# Designing a minibinder for a heavy metal-associated domain protein

The target is a heavy metal-associated domain protein from Bacteriovoracales.

Target sequence: MKNLMYTVEGMKCGGCSSKIENRFKAMPEITTVEIALDAKTVKVTASDEVSPMNLKKELEGLGFQVVKMEKF

Starting binder sequence: SMLRLFRRIAEAARRGEPLPVSEREMESVERIHDIVFRVRKGEPPEEGMSREEREIDRILRRFSPEELRRIWNLLEDILMPN

Modelled complex:
Amino acid sequence: MKNLMYTVEGMKCGGCSSKIENRFKAMPEITTVEIALDAKTVKVTASDEVSPMNLKKELEGLGFQVVKMEKF
Amino acid sequence: SMLRLFRRIAEAARRGEPLPVSEREMESVERIHDIVFRVRKGEPPEEGMSREEREIDRILRRFSPEELRRIWNLLEDILMPN
């Protein structure tokens, strides 16, 4: 398992977290999703074979700008 | 060049060493990471690849699963420092 944290811009409302949760929870390779609106972070626990770049692309496809990717 | 960067990445991965990269090199690191991902999944070469990208893809397909894993792990460390 790997722990990835994305810092995003454009996450200004509660509906934004629902979009991210719905998309990521539909992906079988993702175990958990934790969203902190005040910190503008999306924390993901996923299988080791997941591509961090693919998750970044998913967030961008939802309309968010990814400004940082980290392991935690 | 992307090919020279790739060779530095492969050498560092083989030695188990970190590799400092510049901000301008990060776009190439991201692209190499996508190629490695596709090779590891067993998918055919991507259409529309540049000459350097095709050469990197060709080299990677001769790598063992262990060598691919080492490069993958180094690329993730470069993309996501903690």

All structures and binding outcomes here are computed predictions, not measurements.

## Tyrosine in place of Phe37, isoleucine in place of Leu79

Is a binder with tyrosine in place of Phe37 and isoleucine in place of Leu79 an improvement or a regression?

Result: A large predicted improvement over the start.

Position 37, in helix 2, still rests against target Ser51, and position 79, in helix 4, against target Met53. Binder Glu76 now also presses against target Lys2, and binder Pro81 gains a backbone-to-backbone hydrogen bond with target Lys71. This mutant alone cannot show which substitution matters. Both carry forward into the best design so far.

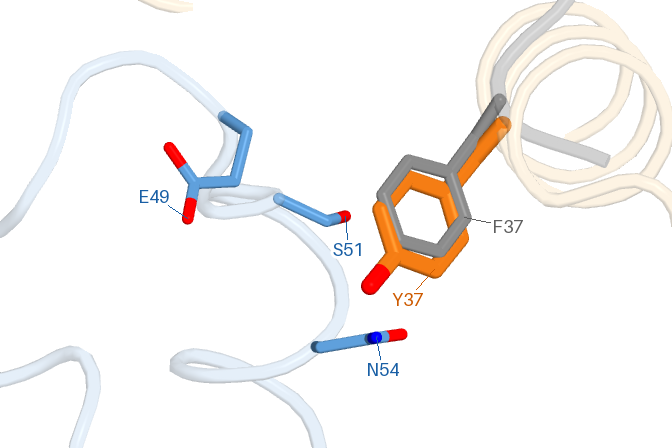
Tyrosine in place of Phe37 near target Glu49, Ser51 and Asn54, with the old side chain gray, the new one orange and target residues blue. Only one of the repeated predictions is pictured each time, with dashes for its possible hydrogen bonds; the discussion ignores those that don't recur across predictions.

## Phenylalanine in place of Met80

Would phenylalanine in place of Met80 make the binder better?

Result: Probably not; it looks far worse.

Met80, in the loop after helix 4, nestles among target Leu4, Pro52, Met69, Glu70 and Lys71. The mutant cannot be placed reliably on the target. A rigid ring may not fit where flexible methionine does.

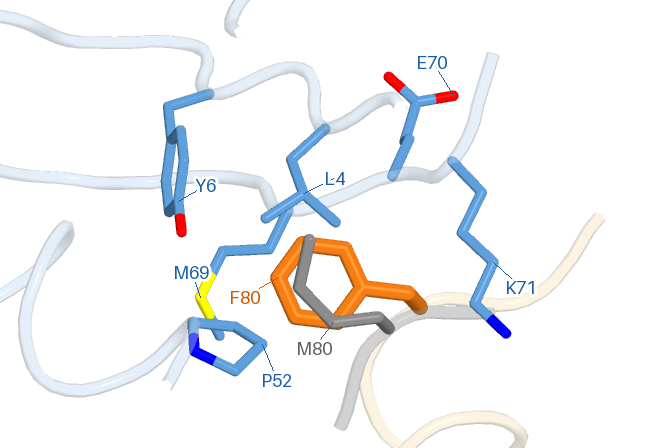
Phenylalanine in place of Met80, with target Leu4, Pro52 and Met69.

## Threonine in place of Asp34

Does threonine in place of Asp34 strengthen the binder's hold?

Result: No, predicted binding gets much weaker.

Asp34, in helix 2, forms a salt bridge with target Lys57. Neutral threonine cannot supply that charge pairing, which may be why no convincing complex emerges.

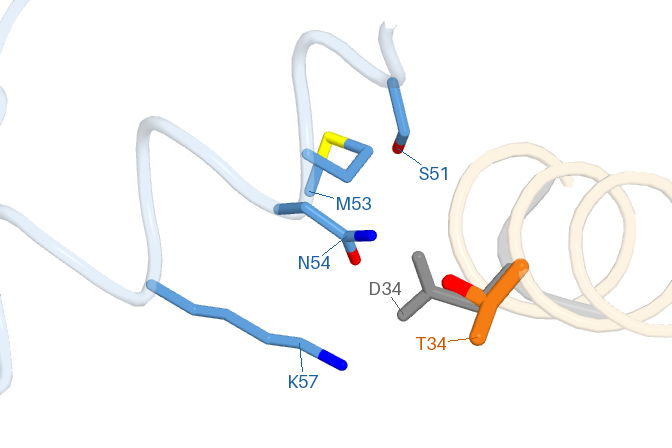
Threonine in place of Asp34, with target Asn54 and Lys57.

## Leucine in place of Tyr37

With leucine in place of Tyr37, does the binder attach better?

Result: No, it is predicted to attach far less well.

Tyr37 lies against target Ser51, whereas with leucine the binder's position becomes uncertain. A smaller, branched side chain seems a poor stand-in for the flat ring.

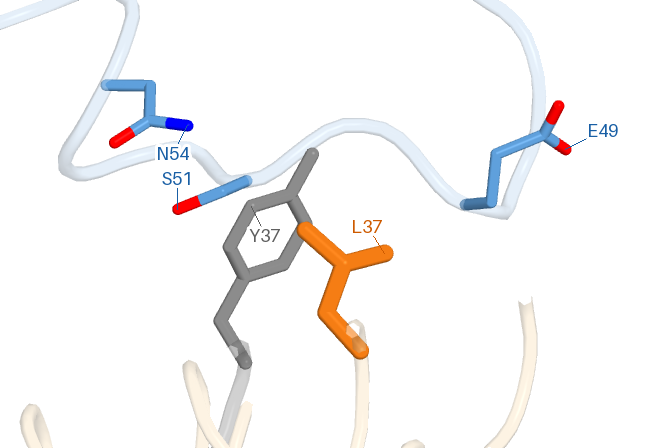
Leucine in place of Tyr37, with target Glu49, Ser51 and Asn54.

## Tyrosine in place of Glu30

How does tyrosine in place of Glu30 alter the binder's recognition of the target?

Result: Predicted recognition worsens.

Tyrosine keeps this helix 2 position in touch with target Met53 but gives up the salt bridge to target Lys56, suggesting that the charge matters. The hydrogen bond from binder Pro81 to target Lys71 also disappears.

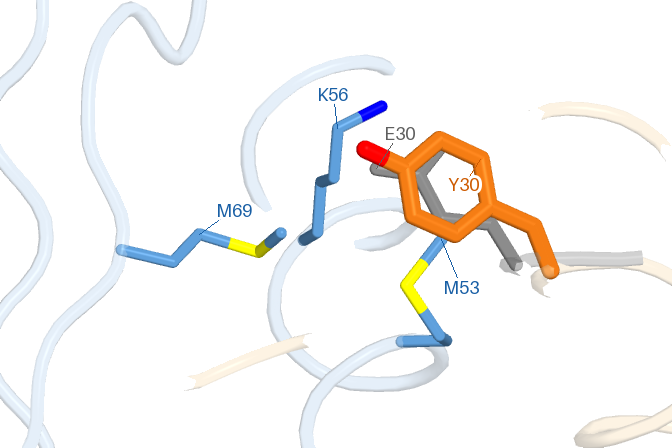
Tyrosine in place of Glu30, with target Met53 and Lys56.

## Glutamate in place of Met80, leucine in place of Pro81

What do glutamate in place of Met80 and leucine in place of Pro81 do to binding?

Result: They greatly weaken predicted binding.

No dependable bound arrangement is found. Glutamate would bring a charge to methionine's largely nonpolar site, while losing proline could loosen the backbone that bonds to target Lys71. Either or both may be responsible.

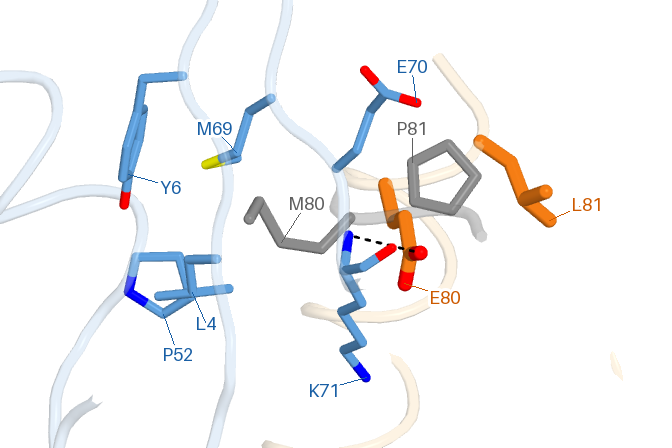
Glutamate in place of Met80 and leucine in place of Pro81, with target Leu4, Met69 and Lys71.

## Histidine in place of Tyr37, tyrosine in place of Met80

Is the mutant with histidine in place of Tyr37 and tyrosine in place of Met80 an improvement or a regression?

Result: A large predicted regression.

The ring that meets target Ser51 shrinks, the side chain beside target Leu4 grows bulkier, and the modelled complex becomes unreliable. The result echoes phenylalanine at position 80, but the two effects cannot be separated.

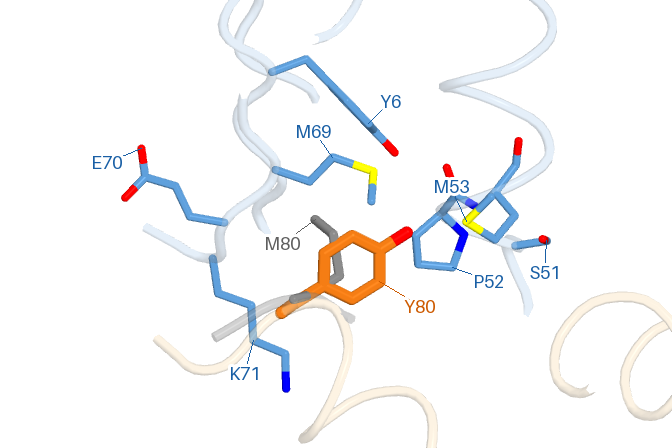
Tyrosine in place of Met80, overlaid on the earlier design's pose, with target Tyr6, Pro52 and Met69.

## Leucine in place of Trp72

Would leucine in place of Trp72 make the binder better?

Result: Probably not; it looks worse.

Trp72 reaches from helix 4 to target Ser51, while leucine, presumably too short, makes no consistent contact. Binder Tyr37 gains contact with target Val50 and hydrogen bonds to its backbone and to target Lys2. These apparently do not compensate, as binder Glu76 also loses its packing against Lys2, and Pro81 its hydrogen bond.

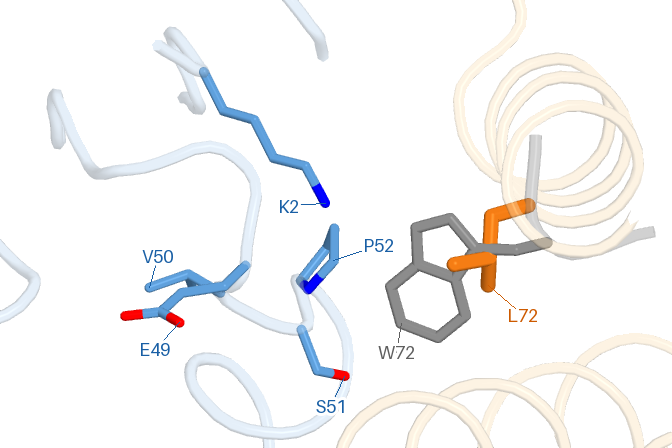
Leucine in place of Trp72, with target Lys2, Val50 and Ser51.

## Arginine in place of Tyr37, asparagine in place of Pro81

Do arginine in place of Tyr37 and asparagine in place of Pro81 strengthen the binder's hold?

Result: No, the hold is expected to be much weaker.

The mutant has no clear placement on the target. The cause could be a flexible, charged chain replacing the ring at target Ser51, a looser loop beside target Lys71, or both.

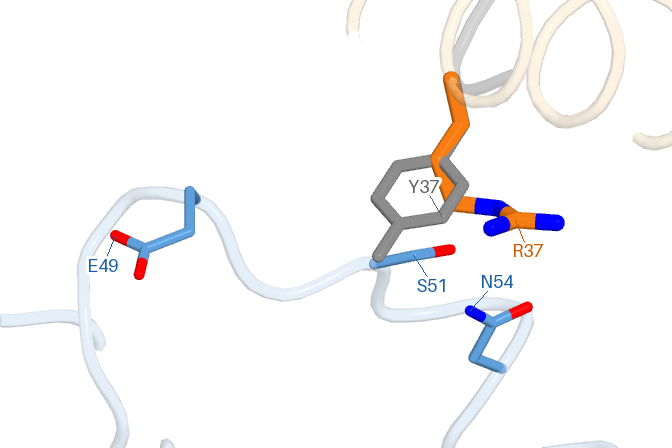
Arginine in place of Tyr37, overlaid on the earlier design's pose, with target Glu49, Ser51 and Asn54.

## Phenylalanine in place of Tyr37

With phenylalanine back in place of Tyr37, does the binder attach better?

Result: No, predicted attachment is about as before.

Both rings lean on target Ser51, so the hydroxyl appears dispensable. This mutant differs from the start only by Ile79, which points to that isoleucine as the main source of the first gain. The best design so far keeps Tyr37.

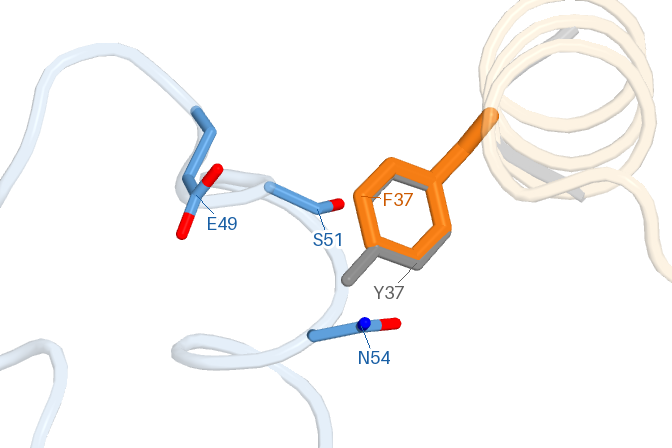
Phenylalanine in place of Tyr37, with target Glu49, Ser51 and Asn54.

## Isoleucine in place of Glu76

How does isoleucine in place of Glu76 alter recognition of the target?

Result: Predicted recognition worsens sharply.

Isoleucine, in helix 4, still touches target Lys2 and Pro52 but cannot form glutamate's salt bridge with Lys2. The bridge between binder Glu30 and target Lys56 goes too. Nonpolar contact alone seems insufficient here.

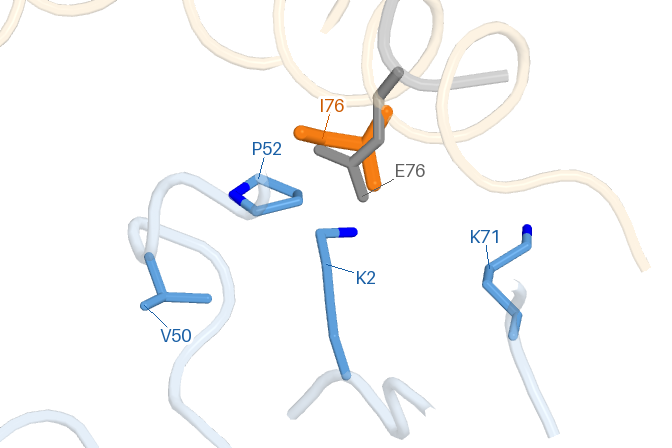
Isoleucine in place of Glu76, with target Lys2, Pro52 and Lys71.

## Tryptophan in place of Tyr37

What does tryptophan in place of Tyr37 do to binding?

Result: It weakens predicted binding.

Tryptophan keeps the contact with target Ser51 and adds a hydrogen bond to the backbone of target Glu49. The contacts do not explain the decline, a reminder that an extra bond guarantees nothing.

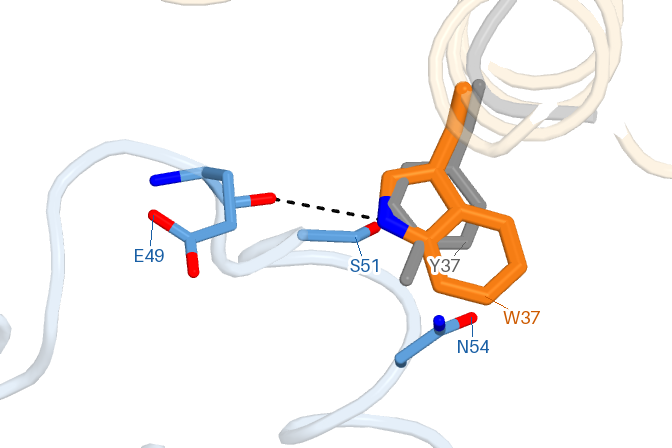
Tryptophan in place of Tyr37, with target Glu49, Ser51 and Asn54.

## Leucine in place of Met80

Is leucine in place of Met80 an improvement or a regression over the best design so far?

Result: A predicted regression.

Leucine still meets target Pro52, Met69, Glu70 and Lys71 but misses Leu4, probably for want of methionine's reach. Binder Glu76 also stops pressing against target Lys2, and binder Pro81 loses its hydrogen bond.

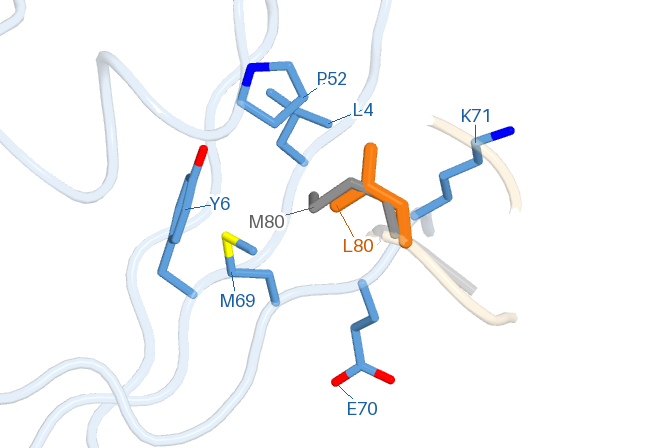
Leucine in place of Met80, with target Leu4, Pro52 and Met69.

## Glutamate in place of Asp34

Would glutamate in place of Asp34 make the binder better?

Result: Probably not; it looks much worse.

The salt bridge to target Lys57 survives, but binder Glu30 loses its bridge to target Lys56, and binder Ile79 its contact with target Met53. Fitting an acid one carbon longer may shift the binder enough to disturb both.

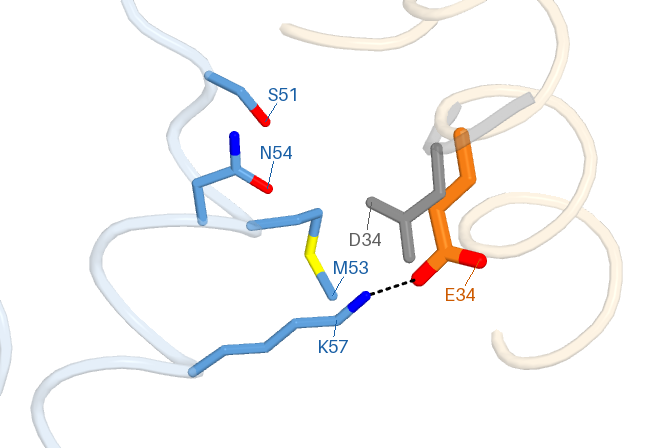
Glutamate in place of Asp34, with target Met53 and Lys57.

## Glutamine in place of Asn82

Does glutamine in place of Asn82 strengthen the binder's hold?

Result: Yes, it strengthens predicted binding.

At the tip of the binder's terminal loop, either amide only grazes target Lys71, so the contacts offer no explanation. Gln82 joins the best design so far.

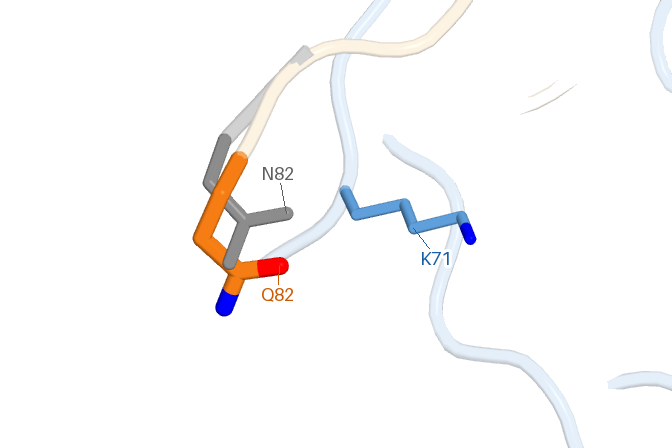
Glutamine in place of Asn82, with target Lys71.

## Phenylalanine in place of His33

With phenylalanine in place of His33, does the binder attach better?

Result: Yes, it is predicted to attach far better.

His33, in helix 2, touches target Ser51 and Met53. Phenylalanine covers both and reaches Pro52 as well, while binder Trp72 gains contact with target Val50. The larger, more hydrophobic ring probably suits the nonpolar proline and methionine better. Phe33 carries forward.

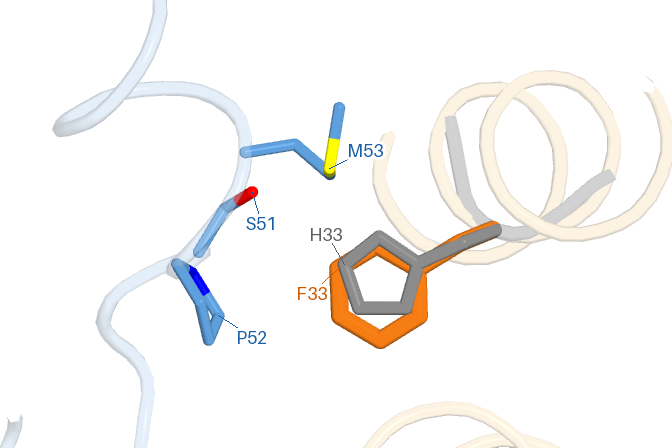
Phenylalanine in place of His33, with target Ser51, Pro52 and Met53.

## Leucine in place of Glu76, glutamate in place of Pro81

How do leucine in place of Glu76 and glutamate in place of Pro81 alter recognition?

Result: Predicted recognition becomes far worse.

In the best design so far, Glu76 touches target Pro52 and forms salt bridges with target Lys2 and Lys71, while Pro81 bonds to the Lys71 backbone. The mutant yields no trustworthy complex. Losing the acid is a plausible cause, given the isoleucine result at position 76, but replacing proline may contribute.

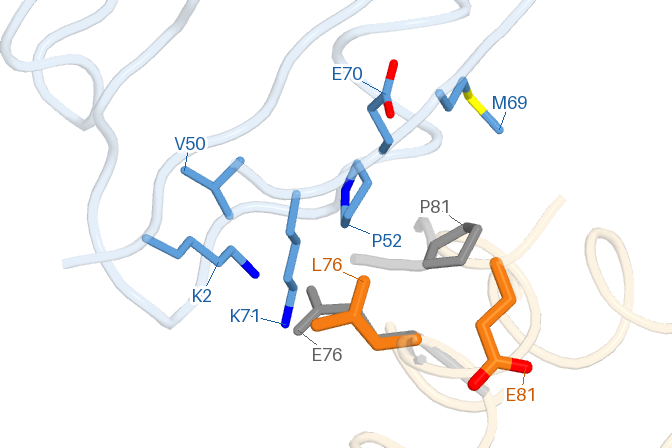
Leucine in place of Glu76 and glutamate in place of Pro81, overlaid on the earlier design's pose, with target Lys2, Pro52 and Lys71.

## Lysine in place of Met80

What does lysine in place of Met80 do to binding?

Result: It severely weakens predicted binding.

Where the binder sits is no longer clear. Lysine is long and flexible like methionine, but its charged tip is probably unwelcome among target Leu4, Pro52 and Met69, and near target Lys71.

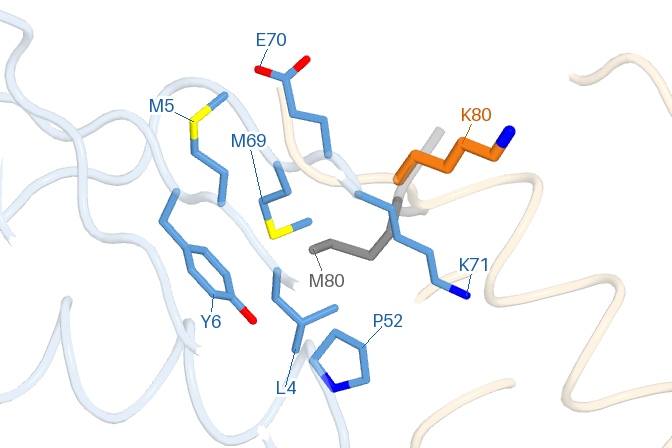
Lysine in place of Met80, overlaid on the earlier design's pose, with target Leu4, Pro52, Met69 and Lys71.

## What this target wants from a binder

The best design overall has phenylalanine in place of His33, tyrosine in place of Phe37, isoleucine in place of Leu79 and glutamine in place of Asn82. Its interface is modelled with confidence, and it is predicted to bind far better than the start.

Final binder sequence: SMLRLFRRIAEAARRGEPLPVSEREMESVERIFDIVYRVRKGEPPEEGMSREEREIDRILRRFSPEELRRIWNLLEDIIMPQ

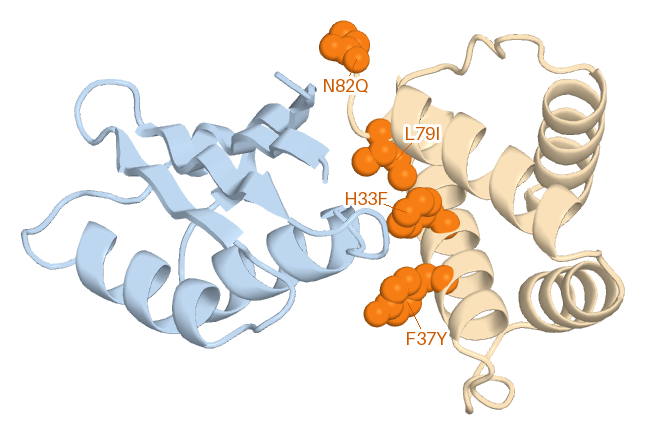
The whole final complex, with the target pale blue, the binder pale orange and side chains that differ from the start as orange spheres.

The predictions favor nonpolar and aromatic cover for the target's stretch from Val50 to Met53. On the binder, that means phenylalanine at 33, tryptophan at 72, isoleucine at 79, and tyrosine or phenylalanine at 37. In the terminal loop they favor slender, uncharged Met80, which reaches target Leu4, and, for unclear reasons, Gln82. Binder Pro81 supplies a backbone hydrogen bond to target Lys71, though no mutant tests it alone.

Around this core, the predictions favor acids facing the target's lysines: binder Glu30 with Lys56, Asp34 with Lys57, and Glu76 with Lys2 and Lys71. They argue against neutralizing these acids, lengthening Asp34, shrinking Trp72, putting leucine or tryptophan at 37, or giving position 80 an aromatic, branched or charged side chain.